# Design review of a minibinder against a PadR family transcriptional regulator

The target is a PadR family transcriptional regulator from unclassified Bacillota.

Target sequence: MEERFLQQLKKGVLELLVLQTICRGPTYGYELIAQLGSRSGGLFTLREGTLYPILYRLEDDGLIEAVWQQETGRAAPRKIYSATEKGREENERRLGLWAGFRTAVDHFCGEDAGHE

Starting binder sequence: RWEAFRREAEEVLRRALRRRGLREYLDDRRYFRDYFQNFWADFYERYGGRFDRMSDEEAARAFEEMFDD

A model of the two together, with the target as the first chain:
């Protein structure tokens, strides 16, 4: 029961959060999905079909890198993502842009109600 | 049974990609192989512990649902 408008808002922010999460430390897809859900209080619940195109774009742009790790006894390996130096710089830039964007929207919408 | 399902899961993914017009993932063999391996790894994380209690149809549906939010 997710509203179309909310889905559109989340789509515009999701790549920011994916990059930010990888910048916090190395991770893999299943864990990344879990982190996005838990750290957002359930607001960002997504599946692999949405996640991996984002990761491929970030990888193609040189913002993250990955290695496959096969662990003895597991039926499937894990792909571990890490931020590059370029990725960490871009993360800072995007978070700054987001902060400015958020402030402008809040100001616009709260001109009468946001009077403090 | 696990290995037999892996072959079915590949077909499920190919069908899902075709249905959504995402042919670029199908046309690049290296890209598809990596893309499938990611889904397979995550399927193992999500369902590995209860796979024995799932029917083949349930497992296939669960795998396909990983594609859609």
């Amino acid at each position: 029961m997710e509203e179309r408008f909310l889905q559109q808002l989340k789509k515009g922010v999701l790549e920011l959060l994916v990059l930010q999460t990888i910048c916090r430390g190395p991770t893999y897809g299943y864990e990344l999905i879990a982190q996005l859900g838990s750290r957002s209080g359930g607001l960002f619940t997504l599946r692999e079909g949405t996640l991996y195109p984002i990761l491929y774009r970030l990888e193609d742009d040189g913002l993250i890198e990955a290695v496959w790790q096969q662990e003895t006894g597991r039926a499937a390996p894990r792909k571990i993502y890490s931020a590059t130096e370029k990725g960490r710089e871009e993360n800072e830039r995007r978070l700054g842009l987001w902060a400015g964007f958020r402030t402008a929207v809040d100001h616009f919408c709260g001109e009468d109600a946001g009077h403090e | 049974r696990w290995e037999a399902f892996r072959r079915e899961a590949e077909e499920v993914l190919r069908r899902a990609l075709r249905r959504r017009g995402l042919r670029e993932y199908l046309d690049d063999r290296r890209y598809f192989r990596d893309y499938f391996q990611n889904f397979w790894a995550d399927f193992y994380e999500r369902y590995g512990g209860r796979f024995d209690r799932m029917s083949d149809e349930e497992a296939a549906r669960a795998f396909e649902e990983m594609f859609d939010d």

Nothing here rests on a binding measurement; every structure and outcome is a prediction.

Step 1. Predicted engagement of the target by the N38I/A41Y/D69L variant waned sharply against the starting design, and no reliable complex emerged. Binder N38, in helix 3, had rested on target Y52 and W68 and hydrogen-bonded to Y56, while the terminal D69 had bonded to target T50 and the R47 backbone. Isoleucine and leucine side chains cannot make such bonds. Tyrosine also added bulk where binder A41 had grazed the target's R74–P77 loop. Any of these changes could have been responsible.

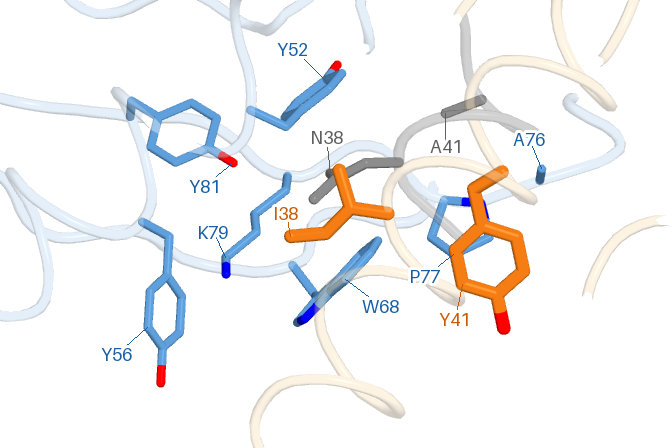
N38I and A41Y near target Y52, Y56, W68 and P77, with old side chains gray, new ones orange and target residues blue. These views use one predicted model apiece and draw its polar contacts as dashes; some don't hold up in repeat predictions, and the text doesn't count them.

Step 2. After Y35T/D42H, the predicted affinity was far lower, with no dependable pose. Both positions lay in helix 3. Binder Y35 had lain against target Y52 and Y56, a surface that threonine is probably too small to cover. Binder D42 had hydrogen-bonded to target Y52 and the Y30 backbone. Histidine removed a negative charge near target E48, but its ring may have fitted those bonds poorly.

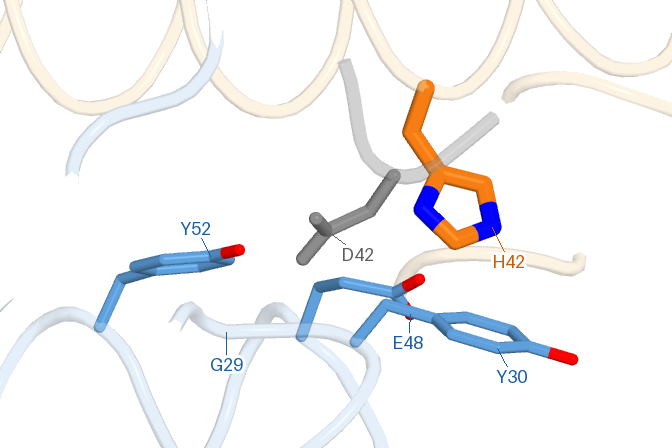
D42H with target G29, Y30, E48 and Y52.

Step 3. With Q37L/E45S/Y47N, binding dropped in the model. Binder L37 leaned on target W68 as glutamine had, and N47 gave up only a marginal contact with target R47. The clearest difference was at binder position 45, where glutamate had formed salt bridges with target R74 and R78. Serine kept hydrogen bonds to both but lost the charge pairing and the contact with target Y28, a plausible source of the decline.

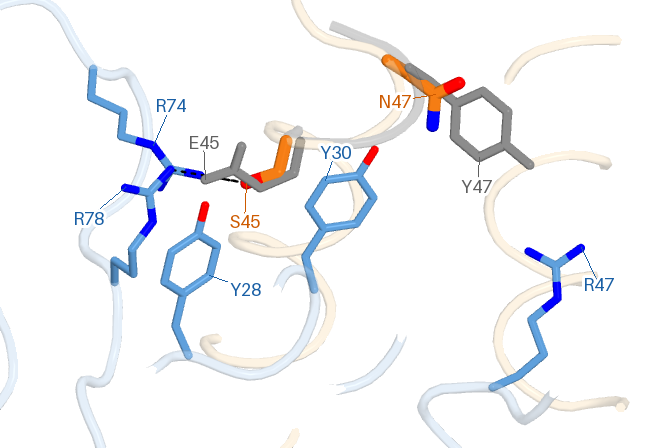
E45S and Y47N with target Y28, Y30, R47, R74 and R78.

Step 4. For Y35F/A41Q, the computed verdict was an impaired binder. Binder F35 kept the tyrosine's contacts and added target P53, and Q41 reached target R78. Nearby, however, binder D42 lost its bond to the target Y30 backbone, and binder Y44 and E45 left target A76 and Y28, respectively. The longer side chain at 41 may have unsettled this end of helix 3.

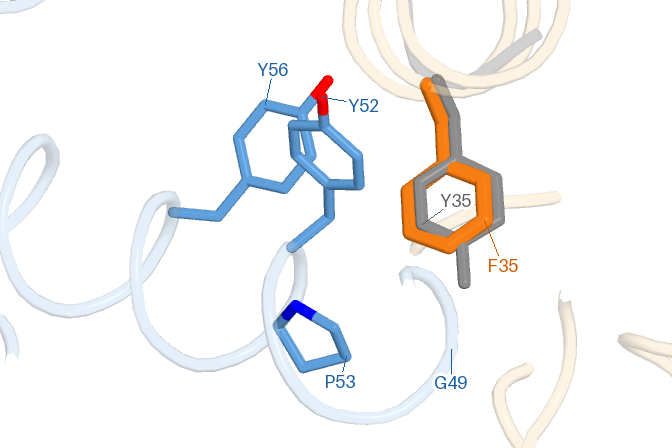
Y35F with target G49, Y52, P53 and Y56.

Step 5. The F39Y/M66Y mutant showed greatly diminished predicted binding and could not be placed with confidence. Binder F39 had sat against target E48 and Y52, where an added hydroxyl may have lacked room. Binder M66, in helix 4, had touched target E48 and formed backbone hydrogen bonds with E48 and G49. A rigid ring in place of flexible methionine could have disturbed that close approach.

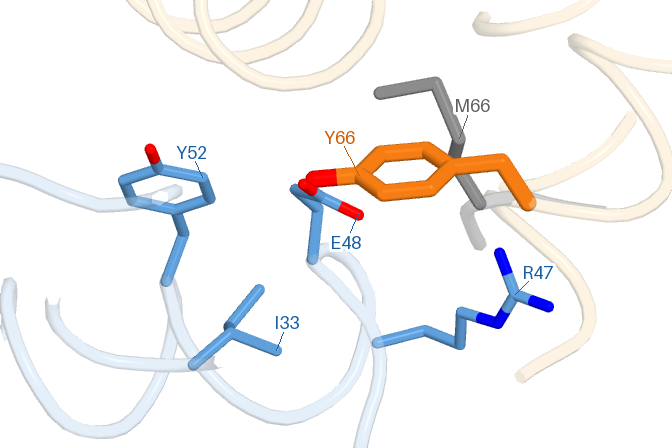
M66Y, overlaid on the earlier design's pose, with target I33, R47, E48 and Y52.

Step 6. The predicted effect of Y35F/F39Q was improved engagement relative to the starting design. Binder F35 again covered target Y52, P53 and Y56, while Q39 kept contact with target E48 and released Y52. Binder R20 gained a hydrogen bond to the target G49 backbone, and binder Y31 one to target D60, although binder N38 lost its bond to target Y56. Since Y35F also appeared in step 4, the difference lay in its partner change; a polar amide may suit the acidic E48 better than a ring. This variant became the current lead, carrying both changes forward.

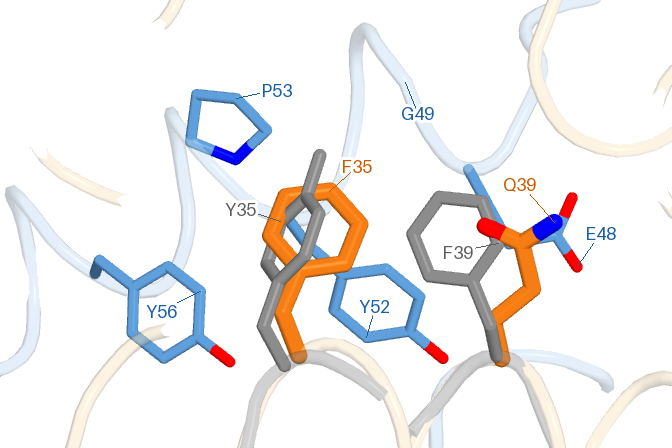
Y35F and F39Q with target E48, G49, Y52, P53 and Y56.

Step 7. Modelled engagement by the Y44W/E65I/M66V variant fell far below that of the current lead, leaving no trustworthy pose. Binder Y44 had rested on target loop residues A75 and A76, a small surface for tryptophan. Binder E65 had only brushed target R47. Isoleucine at 65 and valine at 66 both branch near the backbone and tend to favor helices less, so they may have distorted the part of helix 4 that bonded to target E48.

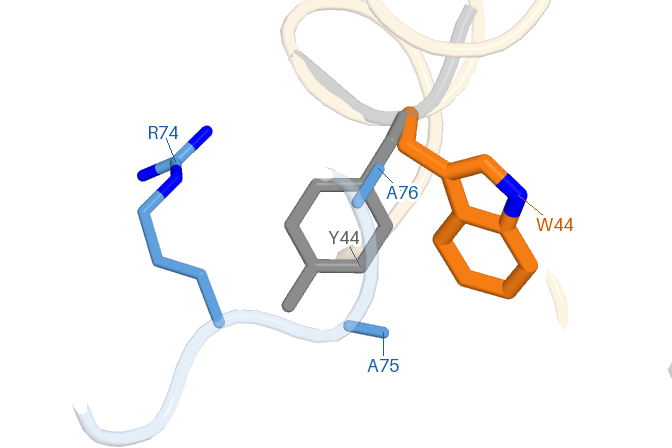
Y44W, superimposed on the earlier design's pose, with target R74, A75 and A76.

Step 8. After Y31E/M66F/F67M, the expected affinity was much lower, and the binding mode was unresolved. Binder Y31, in helix 3, had touched target Y56 and hydrogen-bonded to D60, so glutamate there would probably face a repelling charge. Binder M66 and F67 had held their backbones against target E48 and G49, and exchanging their side chains may have upset that fit.

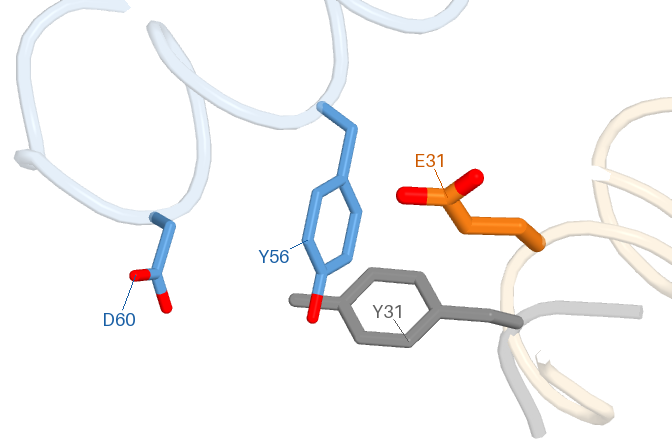
Y31E with target Y56 and D60.

Step 9. With Y44S/F67I, binding dropped steeply in the model, which settled on no credible arrangement. Serine removed the ring that binder Y44 had laid on target A75 and A76. Isoleucine replaced the flat ring of binder F67, which had lain against target G49. Glycine leaves the backbone exposed to close packing, and a branched side chain may have matched it less well.

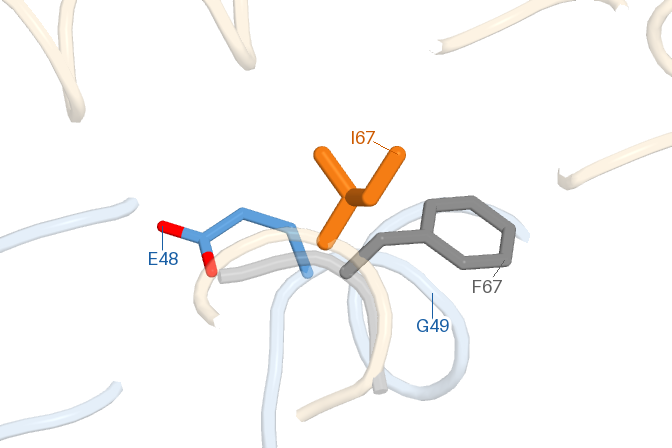
F67I, placed on the earlier design's pose, with target E48 and G49.

Step 10. For N38V/E45Y/M66S, the predicted verdict was a severely impaired binder with no reliable pose. Binder N38 had nestled among target Y52, W68 and K79 and hydrogen-bonded to Y81, which valine's side chain cannot do. Tyrosine at binder 45 removed the charge paired with target R78, and serine at 66 offered little to rest on target E48. Their separate costs could not be told apart.

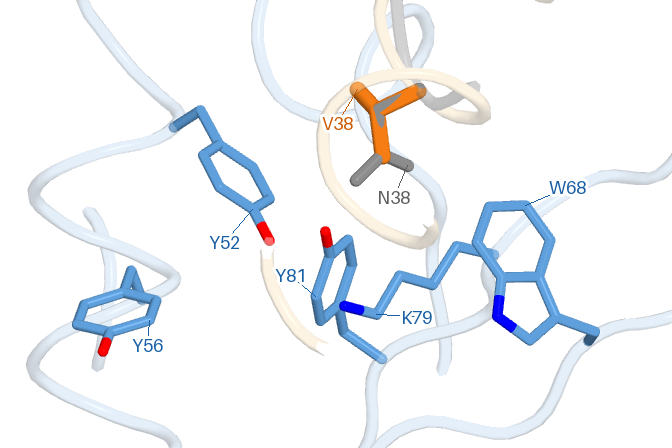
N38V with target Y52, Y56, W68, K79 and Y81.

Step 11. The F35V/D69E mutant had strongly diminished predicted binding. Binder V35 still touched and backbone-bonded to target Y56, but no longer reached Y52 or P53. Binder Y25 also left target Y56, and binder D34 lost its hydrogen bond to target W68. At the binder's terminus, E69 bonded to target T50, whereas aspartate had touched R47. Losing the ring at 35 seemed the likelier cause, consistent with the threonine variant in step 2.

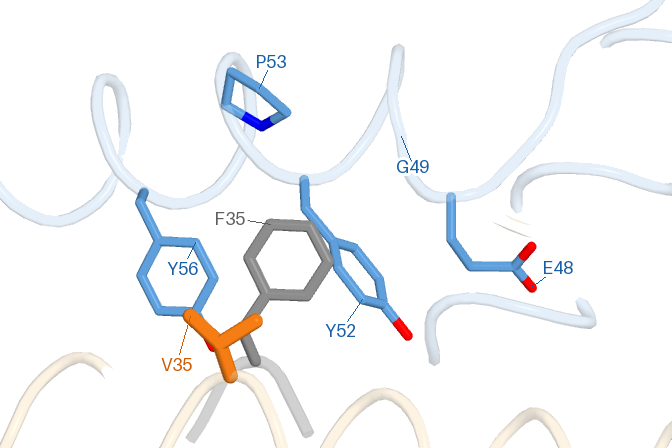
F35V with target E48, G49, Y52, P53 and Y56.

Step 12. The computed effect of Y31R/Q37L/A41S was improved engagement relative to the current lead. Binder R31 gave up contact with target Y56 but formed a salt bridge with D60. Binder S41 hydrogen-bonded to target R74 and the P77 backbone, apparently adding polarity without the bulk of tyrosine or glutamine. Binder L37 stayed on target W68, and binder N38 regained its bond to target Y56. No single change could be credited, and all three were carried forward in the new lead.

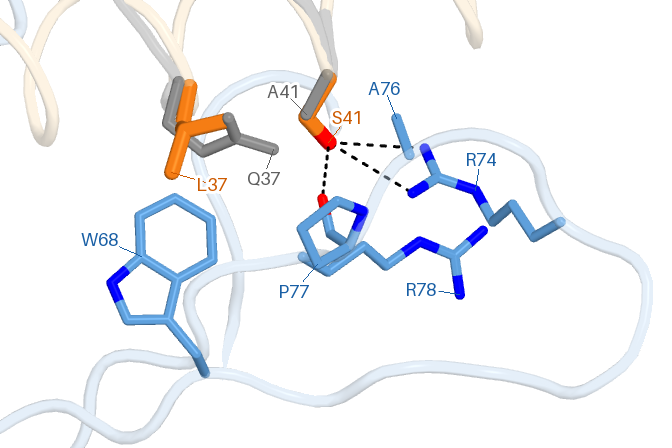
A41S and Q37L with target W68, R74, A76, P77 and R78.

Step 13. Predicted engagement by the E45D/F51A/D68R variant waned markedly. Binder D45 kept the salt bridges to target R74 and R78, but the shorter side chain no longer packed against Y28 or R74. Binder R68, near the terminus, brought a positive charge close to target R47. Binder F51, in a loop, had made no consistent target contact, so any cost of alanine was probably indirect, perhaps through the binder's own fold.

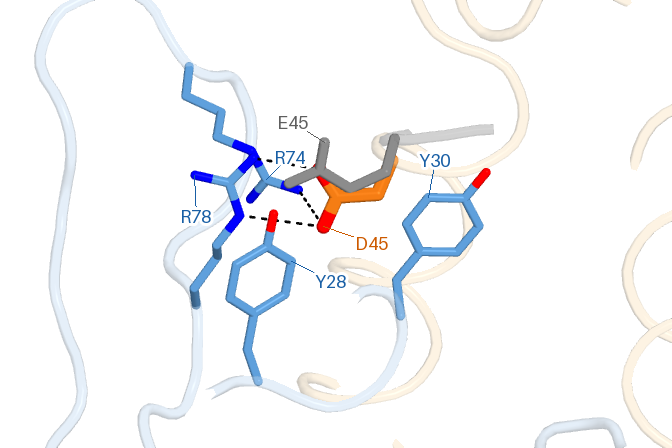
E45D with target Y28, Y30, R74 and R78.

Step 14. After D42S/Y44L, the predicted affinity was lower. Binder S42 replaced an unfavorable charge pairing with a hydrogen bond to target E48, but gave up the aspartate's bonds to target Y52 and the Y30 backbone. Binder L44 still covered target A75 and A76 but missed R74. The lost contacts may have outweighed the relief from repulsion.

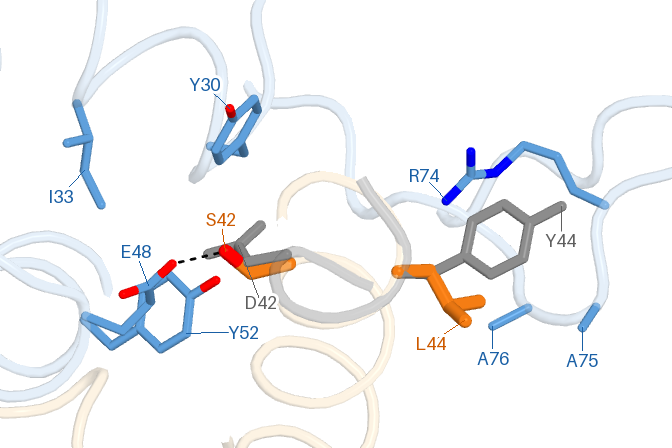
D42S and Y44L with target Y30, E48, Y52, R74, A75 and A76.

Step 15. With D34L/F35W, binding dropped heavily in the model. Binder D34, in helix 3, had hydrogen-bonded to target Y56 and W68 and formed a salt bridge with K79; leucine merely skimmed Y56. Binder W35 kept the phenylalanine's contacts and added target G49, yet the bridge from binder R31 to target D60 disappeared. The lost polar network offered the simplest explanation, though the larger ring may have contributed.

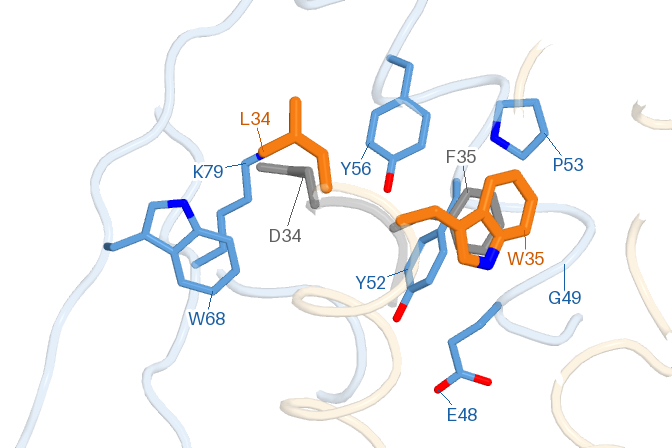
F35W and D34L with target G49, Y52, P53, Y56, W68 and K79.

Step 16. For E45L/D68E/D69W, the modelled verdict was a greatly impaired binder. Binder L45 still lay on target Y28 and Y30 but could not pair with R74 or R78, and binder S41 lost its bond to R74 as well. Binder E68 remained marginal, while W69 touched target T50 without the aspartate's hydrogen bond. Together with steps 3 and 13, this suggested that position 45 benefited from both charge and length.

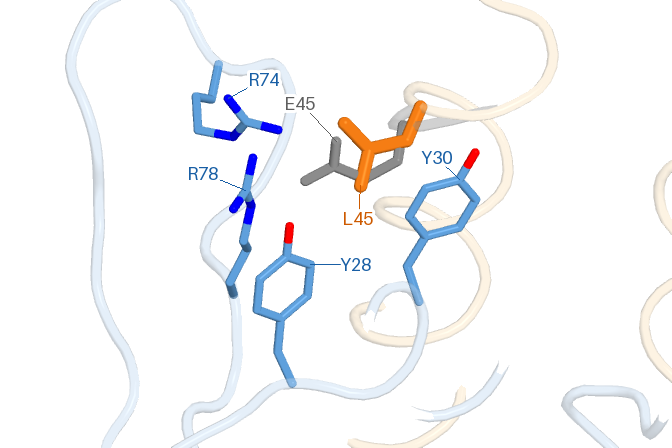
E45L with target Y28, Y30, R74 and R78.

Step 17. The D34Y/N38F/M66Y mutant had drastically diminished predicted binding and no dependable pose. Binder D34 and N38 had together hydrogen-bonded to target Y56, W68 and Y81, with D34 also pairing with K79. Large rings probably crowded this site while removing its polar partners, despite the aromatic surroundings. Tyrosine at binder 66 repeated a change from step 5, which had also given no clear pose.

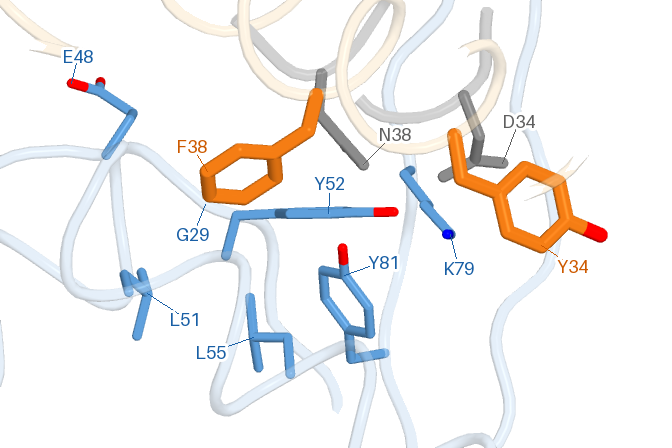
N38F and D34Y with target G29, E48, L51, Y52, L55, K79 and Y81.

The best design overall came from step 12 and carried Y31R/Y35F/Q37L/F39Q/A41S. It was predicted to bind far better than the starting design, with a confidently modelled interface.

Final binder sequence: RWEAFRREAEEVLRRALRRRGLREYLDDRRRFRDFFLNQWSDFYERYGGRFDRMSDEEAARAFEEMFDD

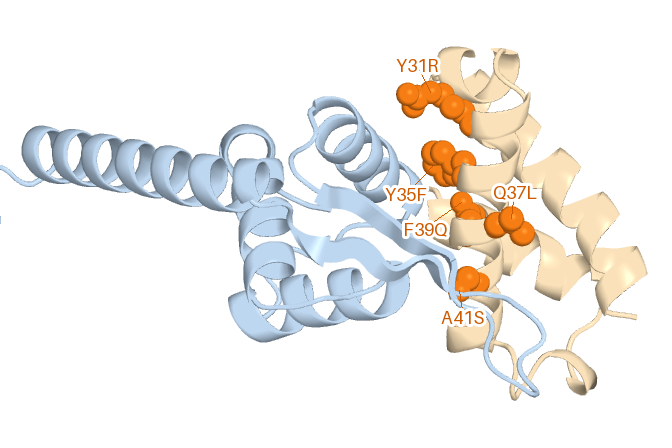
The whole final complex, with the target pale blue, the binder pale orange and side chains that differ from the start as orange spheres.

Every step combined changes, so preferences at single positions remain inferences. The predictions favored an interface carried mainly by binder helix 3, with phenylalanine at 35 across target Y52, P53 and Y56. Beside it, they favored compact polar residues: binder D34 for target Y56, W68 and K79, and binder N38 for target Y56 and Y81. Charge pairing mattered on either side, with binder R31 facing target D60 and binder E45 reaching target R74 and R78.

The favored design also had leucine at 37 on target W68, glutamine at 39 beside target E48, a small serine at 41 and tyrosine at 44 along the target's R74–P77 loop, and aspartate at 42 bonding to target Y30 and Y52. Binder R46 paired with target E48, while M66 and F67 in helix 4 held the backbone against target E48 and G49.

The predictions argued against hydrophobic replacements at binder 34, 38 and 45, small side chains at 35, bulk at 41, an acid at 31 and a positive charge at 68. They also favored keeping M66, since no variant that replaced it gave a reliable complex.